# Fitting a nanobody to the surface of Atl1

Charged side chains on a protein surface are already well served by water, so a binder has to repay each one it covers while also fitting the nonpolar groups between them. That was the problem at this site on the alkylated DNA nucleotide flippase Atl1 from Frigoribacterium sp. CG_9.8, where helices and loops set glutamates and arginines among alanines, prolines and tryptophans. Nothing was measured; all structures and binding effects were a model's predictions.

The target, possibly one domain of the protein: MLAVVEAIPPGRVVTYGDVAAAVGSHAARAVGQTLAHYGSELPWWRVIRASGHPAVDHESQALEQFRAESTPLIRSASGVFRVDLPAARWFP

The starting nanobody: QVQLQESGGGLVQPGGSLRLSCAASGSISSAYETGWYRQPPGKQREWVATINRRGTIYYADSVKGRFAISRDNAKNTVYLQMNDLKPEDTAVYYCNALYRSRNSWGQGTQVTVSS

Folding the sequences together gives this model.
């Protein structure tokens, strides 16, 4: 699991489900728990929810990284950002 | 916080080569990633190449086979060898180091590819 996350290039993202599938697991929730434990050592913002949202409670930190990496984003009418998943999705 | 300083930019003809260097004030072996981005005139900054903590290297499709990133941990320096340069490679090139979700950036070095 850690190796899969480390391999995600800058400006690209995967979903929690994508990571789970890459390691032969069907439990995207378990991926989220593992990232919560090791996240400070990984590019955790590159793993997002299928909706395009980054990890809960880390939205501003993730946005800073997305802007630094030129990750494709969608701005809603309310000004809230989400990752443009079709444009940014990377397949391990 | 690590300070980064790029060098080696310049004017070169199409088909030519340049080698960029990025000197860091601290250890780059502890960075999760080190790499290069570029900002072409009138465009947003785009990723070029990365070498991660494990030594794995990734390139943008537009530079694969022409550019080579390398790292000398003893010298705290990251290099970008640019071969077969094309006019579309014209940009300000920035060195980047990523430490625990913090990005450090150099000030950039201009590369101009023109006949």
């Amino acid at each position: 699991m850690l190796a899969v996350v480390e391999a995600i290039p800058p400006g690209r993202v995967v979903t929690y489900g994508d990571v789970a599938a890459a390691v032969g697991s069907h439990a995207a929730r378990a991926v989220g728990q593992t990232l919560a434990h090791y996240g400070s050592e990984l590019p955790w913002w590159r793993v997002i929810r299928a909706s395009g949202h980054p990890a809960v409670d880390h939205e501003s930190q993730a946005l800073e990284q997305f802007r630094a990496e030129s990750t494709p984003l969608i701005r809603s009418a309310s000004g809230v950002f989400r990752v443009d998943l079709p444009a940014a999705r990377w397949f391990p | 916080q690590v300070q980064l300083q790029e060098s080696g930019g310049g004017l070169v003809q199409p088909g030519g080569s340049l080698r960029l260097s990025c000197a860091a004030s601290g250890s780059i072996s502890s960075a999760y990633e080190t790499g290069w981005y570029r900002q072409p005139p009138g465009k947003q900054r785009e990723w070029v190449a990365t070498i991660n903590r494990r030594g794995t290297i990734y390139y943008a499709d537009s530079v694969k086979g022409r550019f080579a990133i390398s790292r000398d941990n003893a010298k705290n320096t990251v290099y970008l060898q640019m071969n077969d340069l094309k006019p579309e490679d014209t940009a300000v090139y920035y060195c980047n180091a990523l430490y625990r979700s913090r990005n450090s950036w150099g000030q950039g070095t201009q590369v101009t590819v023109s006949s």

Numbering is sequential along each chain and follows no antibody scheme.

## The polar contacts of the three loops

In the starting model, the nanobody's framework lay against the target's Pro9, Pro10 and Ala68, while its binding loops, CDR1 to CDR3, supplied salt bridges and hydrogen bonds.

The first trial, E33Q+N52D, ranked worse than the start. Glu33 in CDR1 had formed a salt bridge with the target's Arg46, and Asn52 in CDR2 had grazed the target's Glu6. The variant could not be placed reliably, so I can only infer that losing the bridge, setting an acid beside Glu6, or both did the harm.

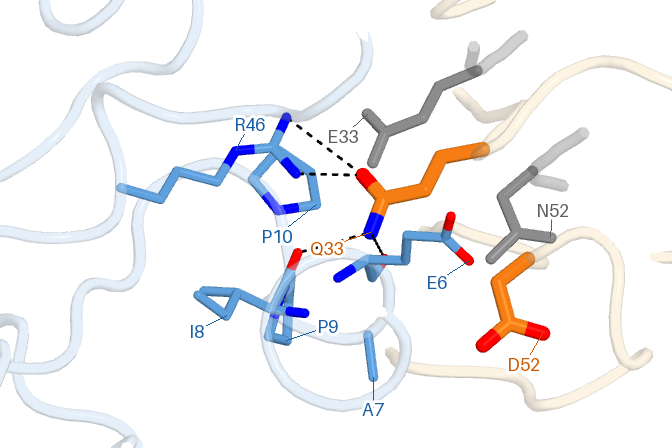
E33Q+N52D, with old side chains in gray, new ones in orange and target residues, including Glu6 and Arg46, in blue. Throughout, dashed lines are the polar contacts of just the one model drawn; the discussion ignores those that don't recur across predictions.

E33I alone was predicted to impair binding. Isoleucine cannot pair with the target's Arg46, which probably explains the result, although the model settled on no clear arrangement.

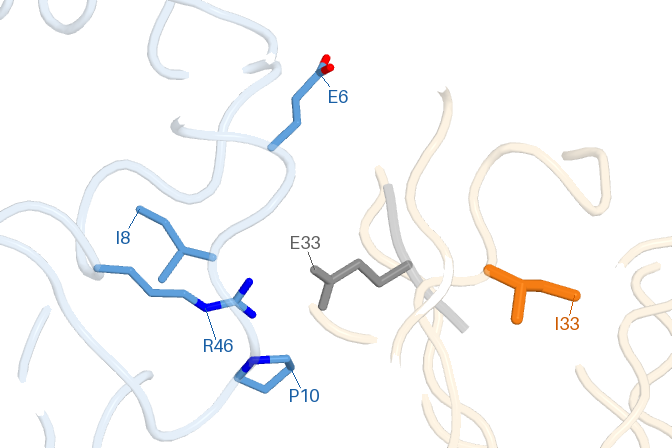
E33I with the target's Glu6, Ile8, Pro10 and Arg46.

With Y32D+N103L, the nanobody was less likely to bind, by the model. Tyr32 in CDR1 had rested against the target's Glu41, and Asn103 in CDR3 had hydrogen-bonded to the target's Gln65. Aspartate might repel the glutamate, and leucine's side chain cannot hydrogen-bond, but the new geometry was uncertain.

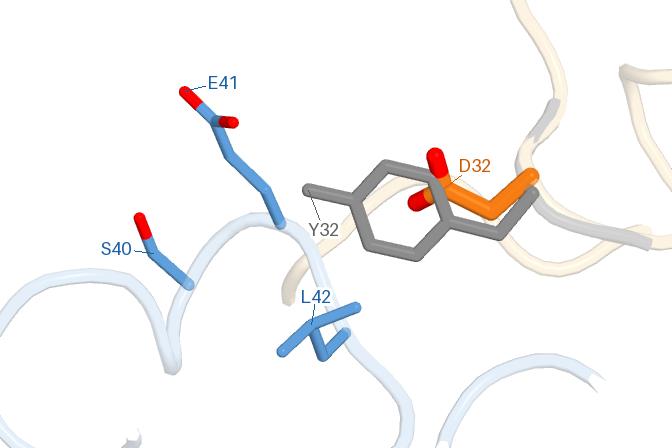
Y32D laid onto the earlier pose, beside the target's Ser40, Glu41 and Leu42.

R54K+Y58E, both in CDR2, was predicted to destabilize the complex. Arg54 had made a salt bridge with the target's Glu6, while Tyr58 had covered the target's Ala7 and hydrogen-bonded to its backbone. Lysine keeps the charge, whereas glutamate is a poor cover for a methyl group. With paired mutations and no dependable structure, neither could be singled out.

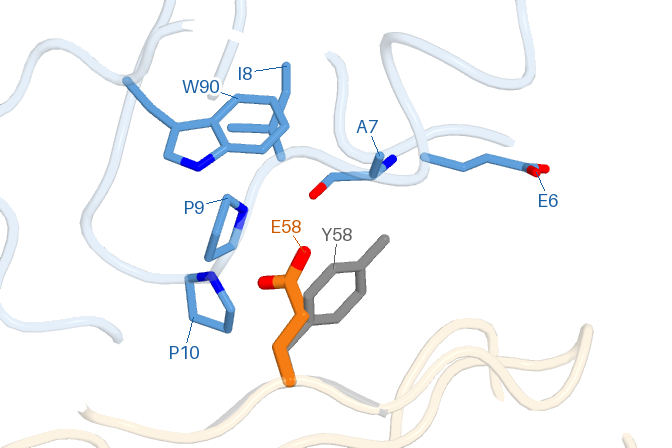
Y58E laid onto the earlier pose, with the target's Glu6 through Pro10 and Trp90.

N52R+R100L ranked worse. The binder's Asn52 and Arg100 had only brushed the target's Glu6 and Ser40, respectively, and the variant's placement was unresolved, so the contacts did not explain the loss.

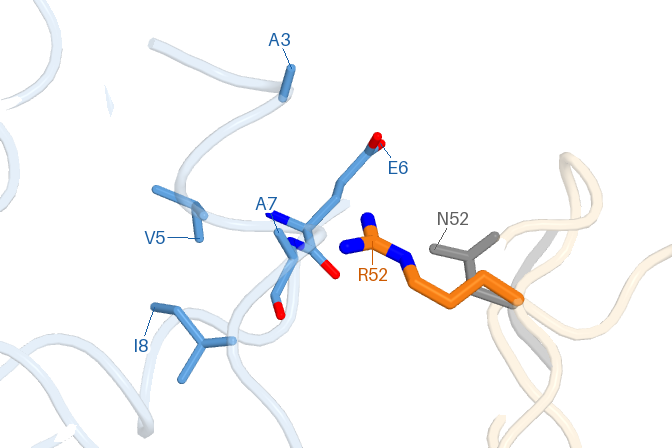
N52R laid onto the earlier pose, near the target's Val5, Glu6 and Ala7.

The model predicted that E33W+R54D would impair binding, leaving the starting design as the current lead. No trustworthy pose emerged, but the mutations removed salt-bridge partners of the target's Arg46 and Glu6, and aspartate would have faced the latter with a like charge.

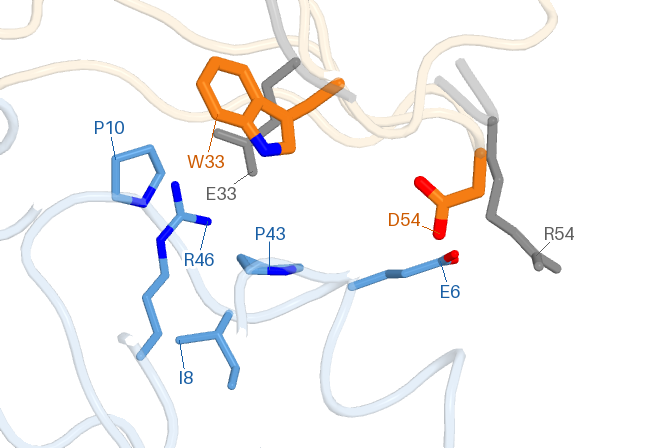
E33W+R54D with the target's Glu6, Pro10, Pro43 and Arg46.

## CDR1 and CDR3 around the target's Glu41 and Trp45

Y32S ranked better and became the current lead. The tyrosine ring had leaned on the target's Glu41, whereas serine hardly reached it, so added contact was not the reason. Perhaps a small, neutral side chain left the carboxylate better hydrated, without the repulsion an aspartate would bring.

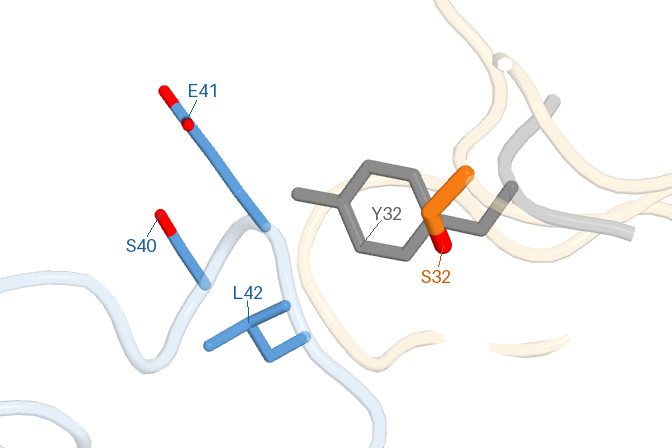
Y32S beside the target's Ser40, Glu41 and Leu42.

On that background, L98V+R102F in CDR3 was predicted to stabilize the complex and was carried forward. Val98 kept leucine's contact with the target's Trp45 and also reached Gln65. Arg102 had only skimmed that glutamine, while Phe102 hydrogen-bonded through its backbone to the target's Gln61.

The nanobody also shifted. Its Ser32 gained a hydrogen bond to the backbone of the target's Ser40, and its Glu33 and Tyr37 settled against the target's Trp45 and Ala68, respectively. In exchange, its Arg45 lost a backbone hydrogen bond to the target's Ser70, and its Ser101 and Asn103 lost their bonds to Gln65. The gain may have come from this reseating, and neither mutation could claim it alone.

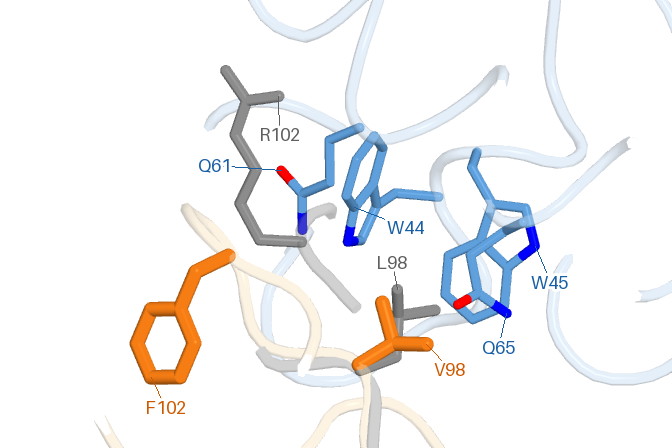
L98V+R102F, with the old binder laid onto the new pose, near the target's Trp44, Trp45, Gln61 and Gln65.

## The patches at the target's Ala7 and Trp44

Y58L+Y99I was predicted to improve binding, and both mutations joined the current lead. Tyr58 had lain across the target's Ala7, Pro9 and Pro10 and hydrogen-bonded to the Ala7 backbone; leucine kept only the packing against Ala7. In CDR3, Tyr99 had made a backbone hydrogen bond to the target's Gln61, whereas Ile99 found no lasting partner.

The pose moved again, undoing the previous trial's gains at the binder's Ser32, Glu33 and Tyr37. Ser32 now rested on the target's Glu41, and framework Arg45 hydrogen-bonded to the target's Ser70 and Ala68 backbone. Since both mutated positions lost contacts, I suspect the benefit lay in the overall fit.

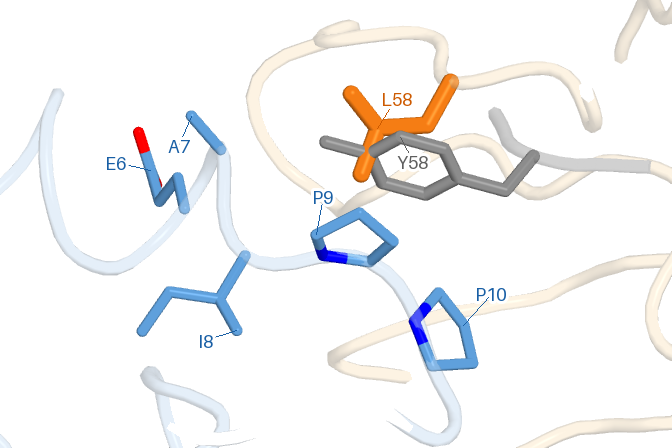
Y58L with the target's Glu6 through Pro10.

S32E+S101T ranked far worse, and the model could not position the variant with confidence. Replacing Ser32 with glutamate would put an acid against the target's Glu41, as the earlier aspartate would have. Ser101 had hydrogen-bonded to the target's Trp44 and, through its backbone, to Gln65, an arrangement that threonine's extra methyl might crowd. Either could account for the drop.

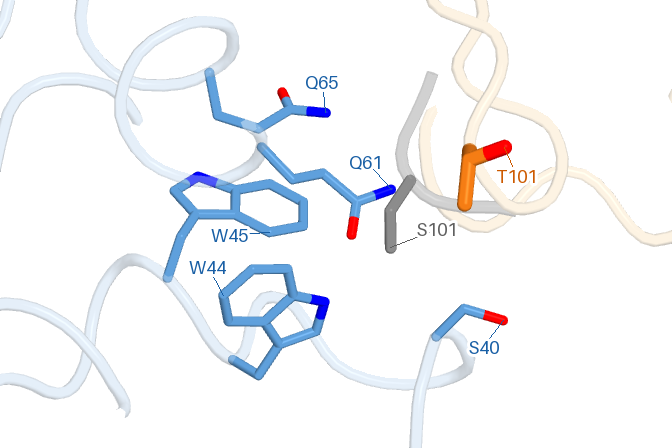
S101T laid onto the earlier pose, with the target's Trp44, Trp45 and Gln65.

L58K+S101A made binding less likely, by the model. Lys58 still lay against the target's Ala7 and added hydrogen bonds to the backbone of Glu6 and Ile8, but it brought a positive charge close to the target's Arg46. Ala101 kept the backbone bond to Gln65 and lost the bond to Trp44, and the binder's Arg54 stopped packing against Glu6. Repulsion or the missing hydroxyl plausibly outweighed the new bonds.

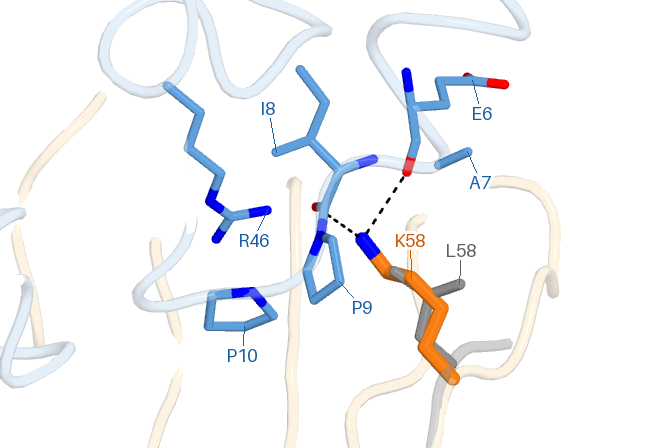
L58K with the target's Glu6, Ala7, Ile8 and Arg46.

The single mutation L58N was predicted to destabilize the complex severely. Asparagine is close to leucine in size, yet it made only glancing contact with the target's Glu6 and Ala7. This suggested that the position needs a nonpolar surface against Ala7, which tyrosine's ring and even lysine's aliphatic stem had supplied.

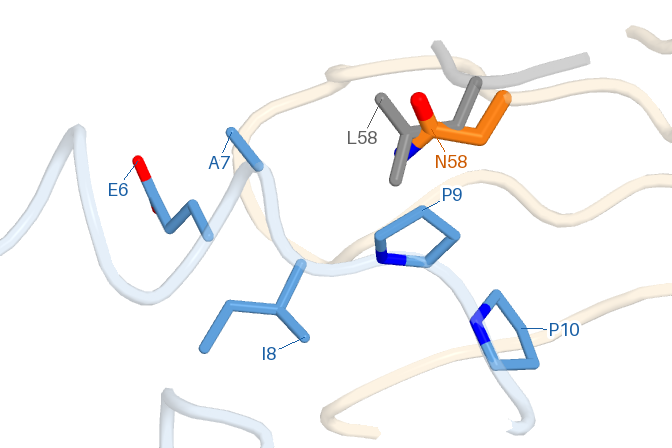
L58N with the target's Glu6 through Pro10.

## Facing the target's Glu6, Glu41 and Arg46

T50Y+R53K, in CDR2, ranked worse than the current lead. Thr50 had scarcely met the target's Pro10, whereas tyrosine pressed against it and hydrogen-bonded to the Glu6 backbone. The binder's Arg53, paired with Glu6 at the start, was by now bridged to the target's Glu41, and lysine kept that bridge. The contacts looked richer and gave no explanation for the decline.

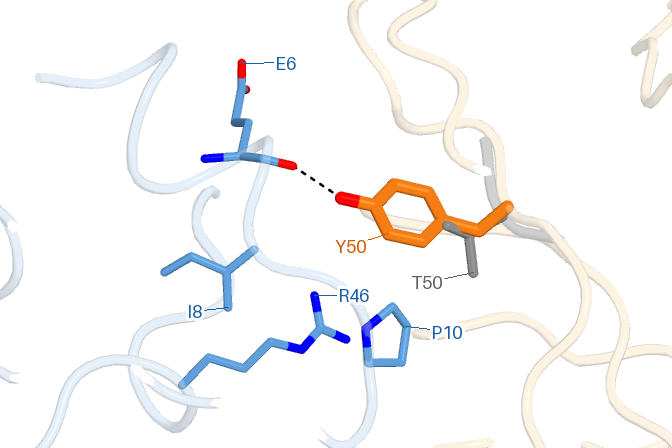
T50Y with the target's Glu6, Ile8, Pro10 and Arg46.

E33Q, this time alone, was predicted to impair binding greatly. Glutamine still hydrogen-bonded to the target's Arg46 and removed a like-charge approach to the target's Glu69, but the salt bridge was gone. Because the two side chains have nearly the same shape, this was good evidence that the charge itself mattered, in keeping with the earlier substitutions here.

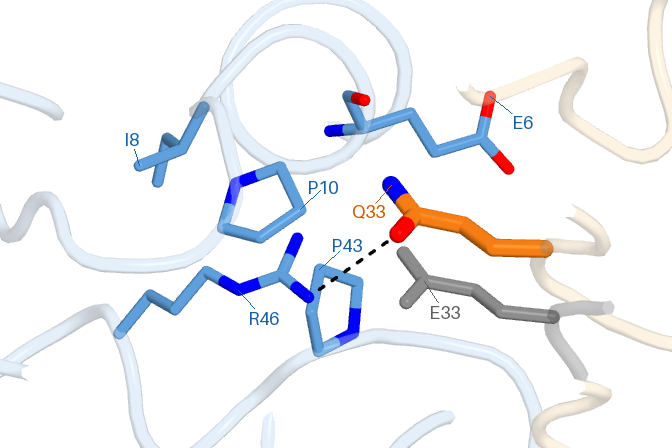
E33Q with the target's Pro10, Pro43 and Arg46.

## The CDR2 arginines and the edge of CDR3

A design carrying R53K+F102P was less likely to bind, by the model. This time Lys53 lost the bridge to the target's Glu41 and only grazed it. Phe102 had been in faint contact with the target's Gln65, and proline was similarly loose beside Glu64.

The binder's Ser101 and Asn103 gained hydrogen bonds to that glutamate, but Ser101 let go of the target's Trp44 and Gln65, and Ser32 came away from Glu41. Proline's constrained backbone may have reshaped CDR3, though its effect could not be separated from the lysine's.

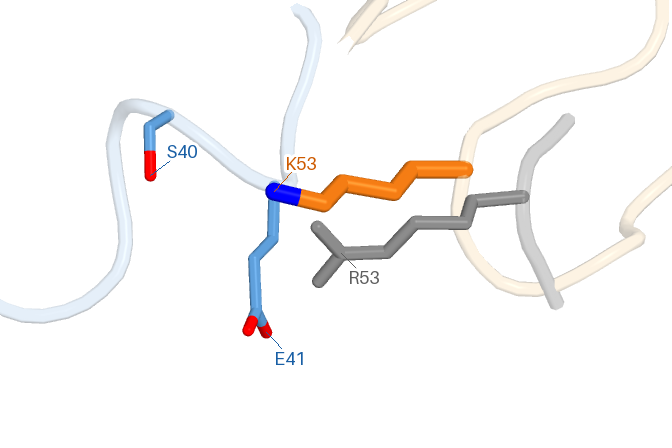
R53K beside the target's Ser40 and Glu41.

R54L+F102L ranked far worse. Leu54 preserved arginine's packing against the target's Glu6 but could not form the salt bridge, and framework Arg45 lost its bond to the target's Ala68 backbone. Leu102, like phenylalanine, merely brushed the target's Gln65, so the lost charge at position 54 seemed the likelier cause.

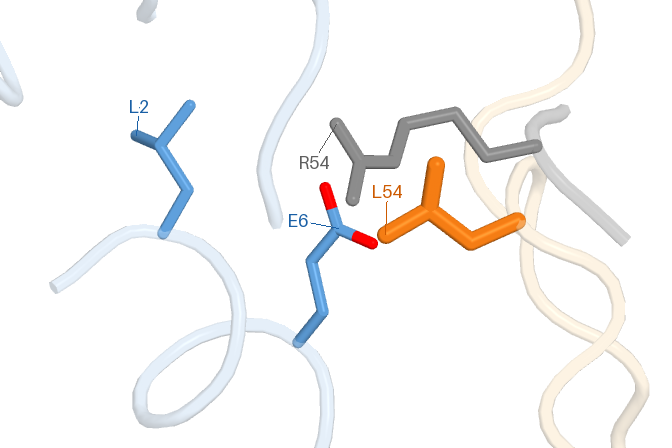
R54L beside the target's Leu2 and Glu6.

F102I left predicted binding about the same and was not kept. Isoleucine made the same marginal contact with the target's Gln65 as phenylalanine. The ring therefore appeared dispensable, which strengthened the suspicion that R54L had driven the preceding loss.

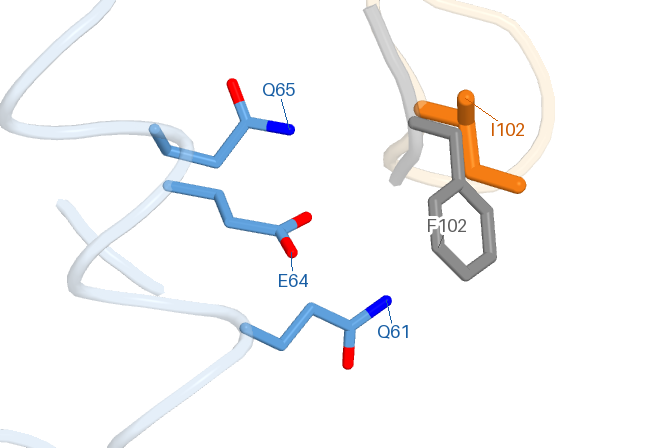
F102I with the target's Gln61, Glu64 and Gln65.

## The interface as a whole

The best design was Y32S+Y58L+L98V+Y99I+R102F, which ranked far better than the start and had a confidently predicted interface.

Its sequence: QVQLQESGGGLVQPGGSLRLSCAASGSISSASETGWYRQPPGKQREWVATINRRGTILYADSVKGRFAISRDNAKNTVYLQMNDLKPEDTAVYYCNAVIRSFNSWGQGTQVTVSS

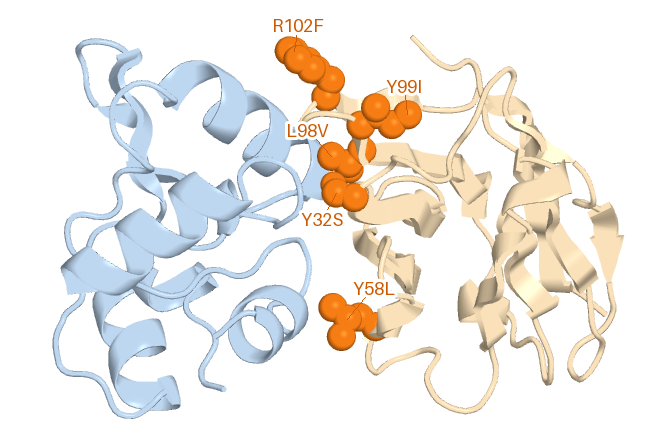
The final complex, with the target in pale blue, the binder in pale orange and side chains that differ from the start as orange spheres.

The predictions favored a binder that answered this target's charges: glutamate at position 33 for Arg46 and, on evidence from paired mutations, arginines at 54 for Glu6 and at 53 for Glu41. They also favored nonpolar leucine at 58 against the target's Ala7, small neutral serine at 32 beside Glu41, and probably serine at 101 for its bond to Trp44. Around these, the binder's Asn52 and Asn103 hydrogen-bonded to Glu6 and Gln65. Framework Trp47 covered the target's Pro9 and Pro10, and Arg45 and Trp105 met its Ala68, although no framework residue was varied. Binder position 102 accepted phenylalanine or isoleucine.

The predictions argued against neutralizing the binder's Glu33 or putting a polar side chain at 58. Less directly, they disfavored an acid at 32, loss of the positive charge at 54 and changes to Ser101. Extra hydrogen bonds were no guarantee of a better rank; the model preferred designs that kept the charge pairs and the nonpolar cover on the target's Ala7.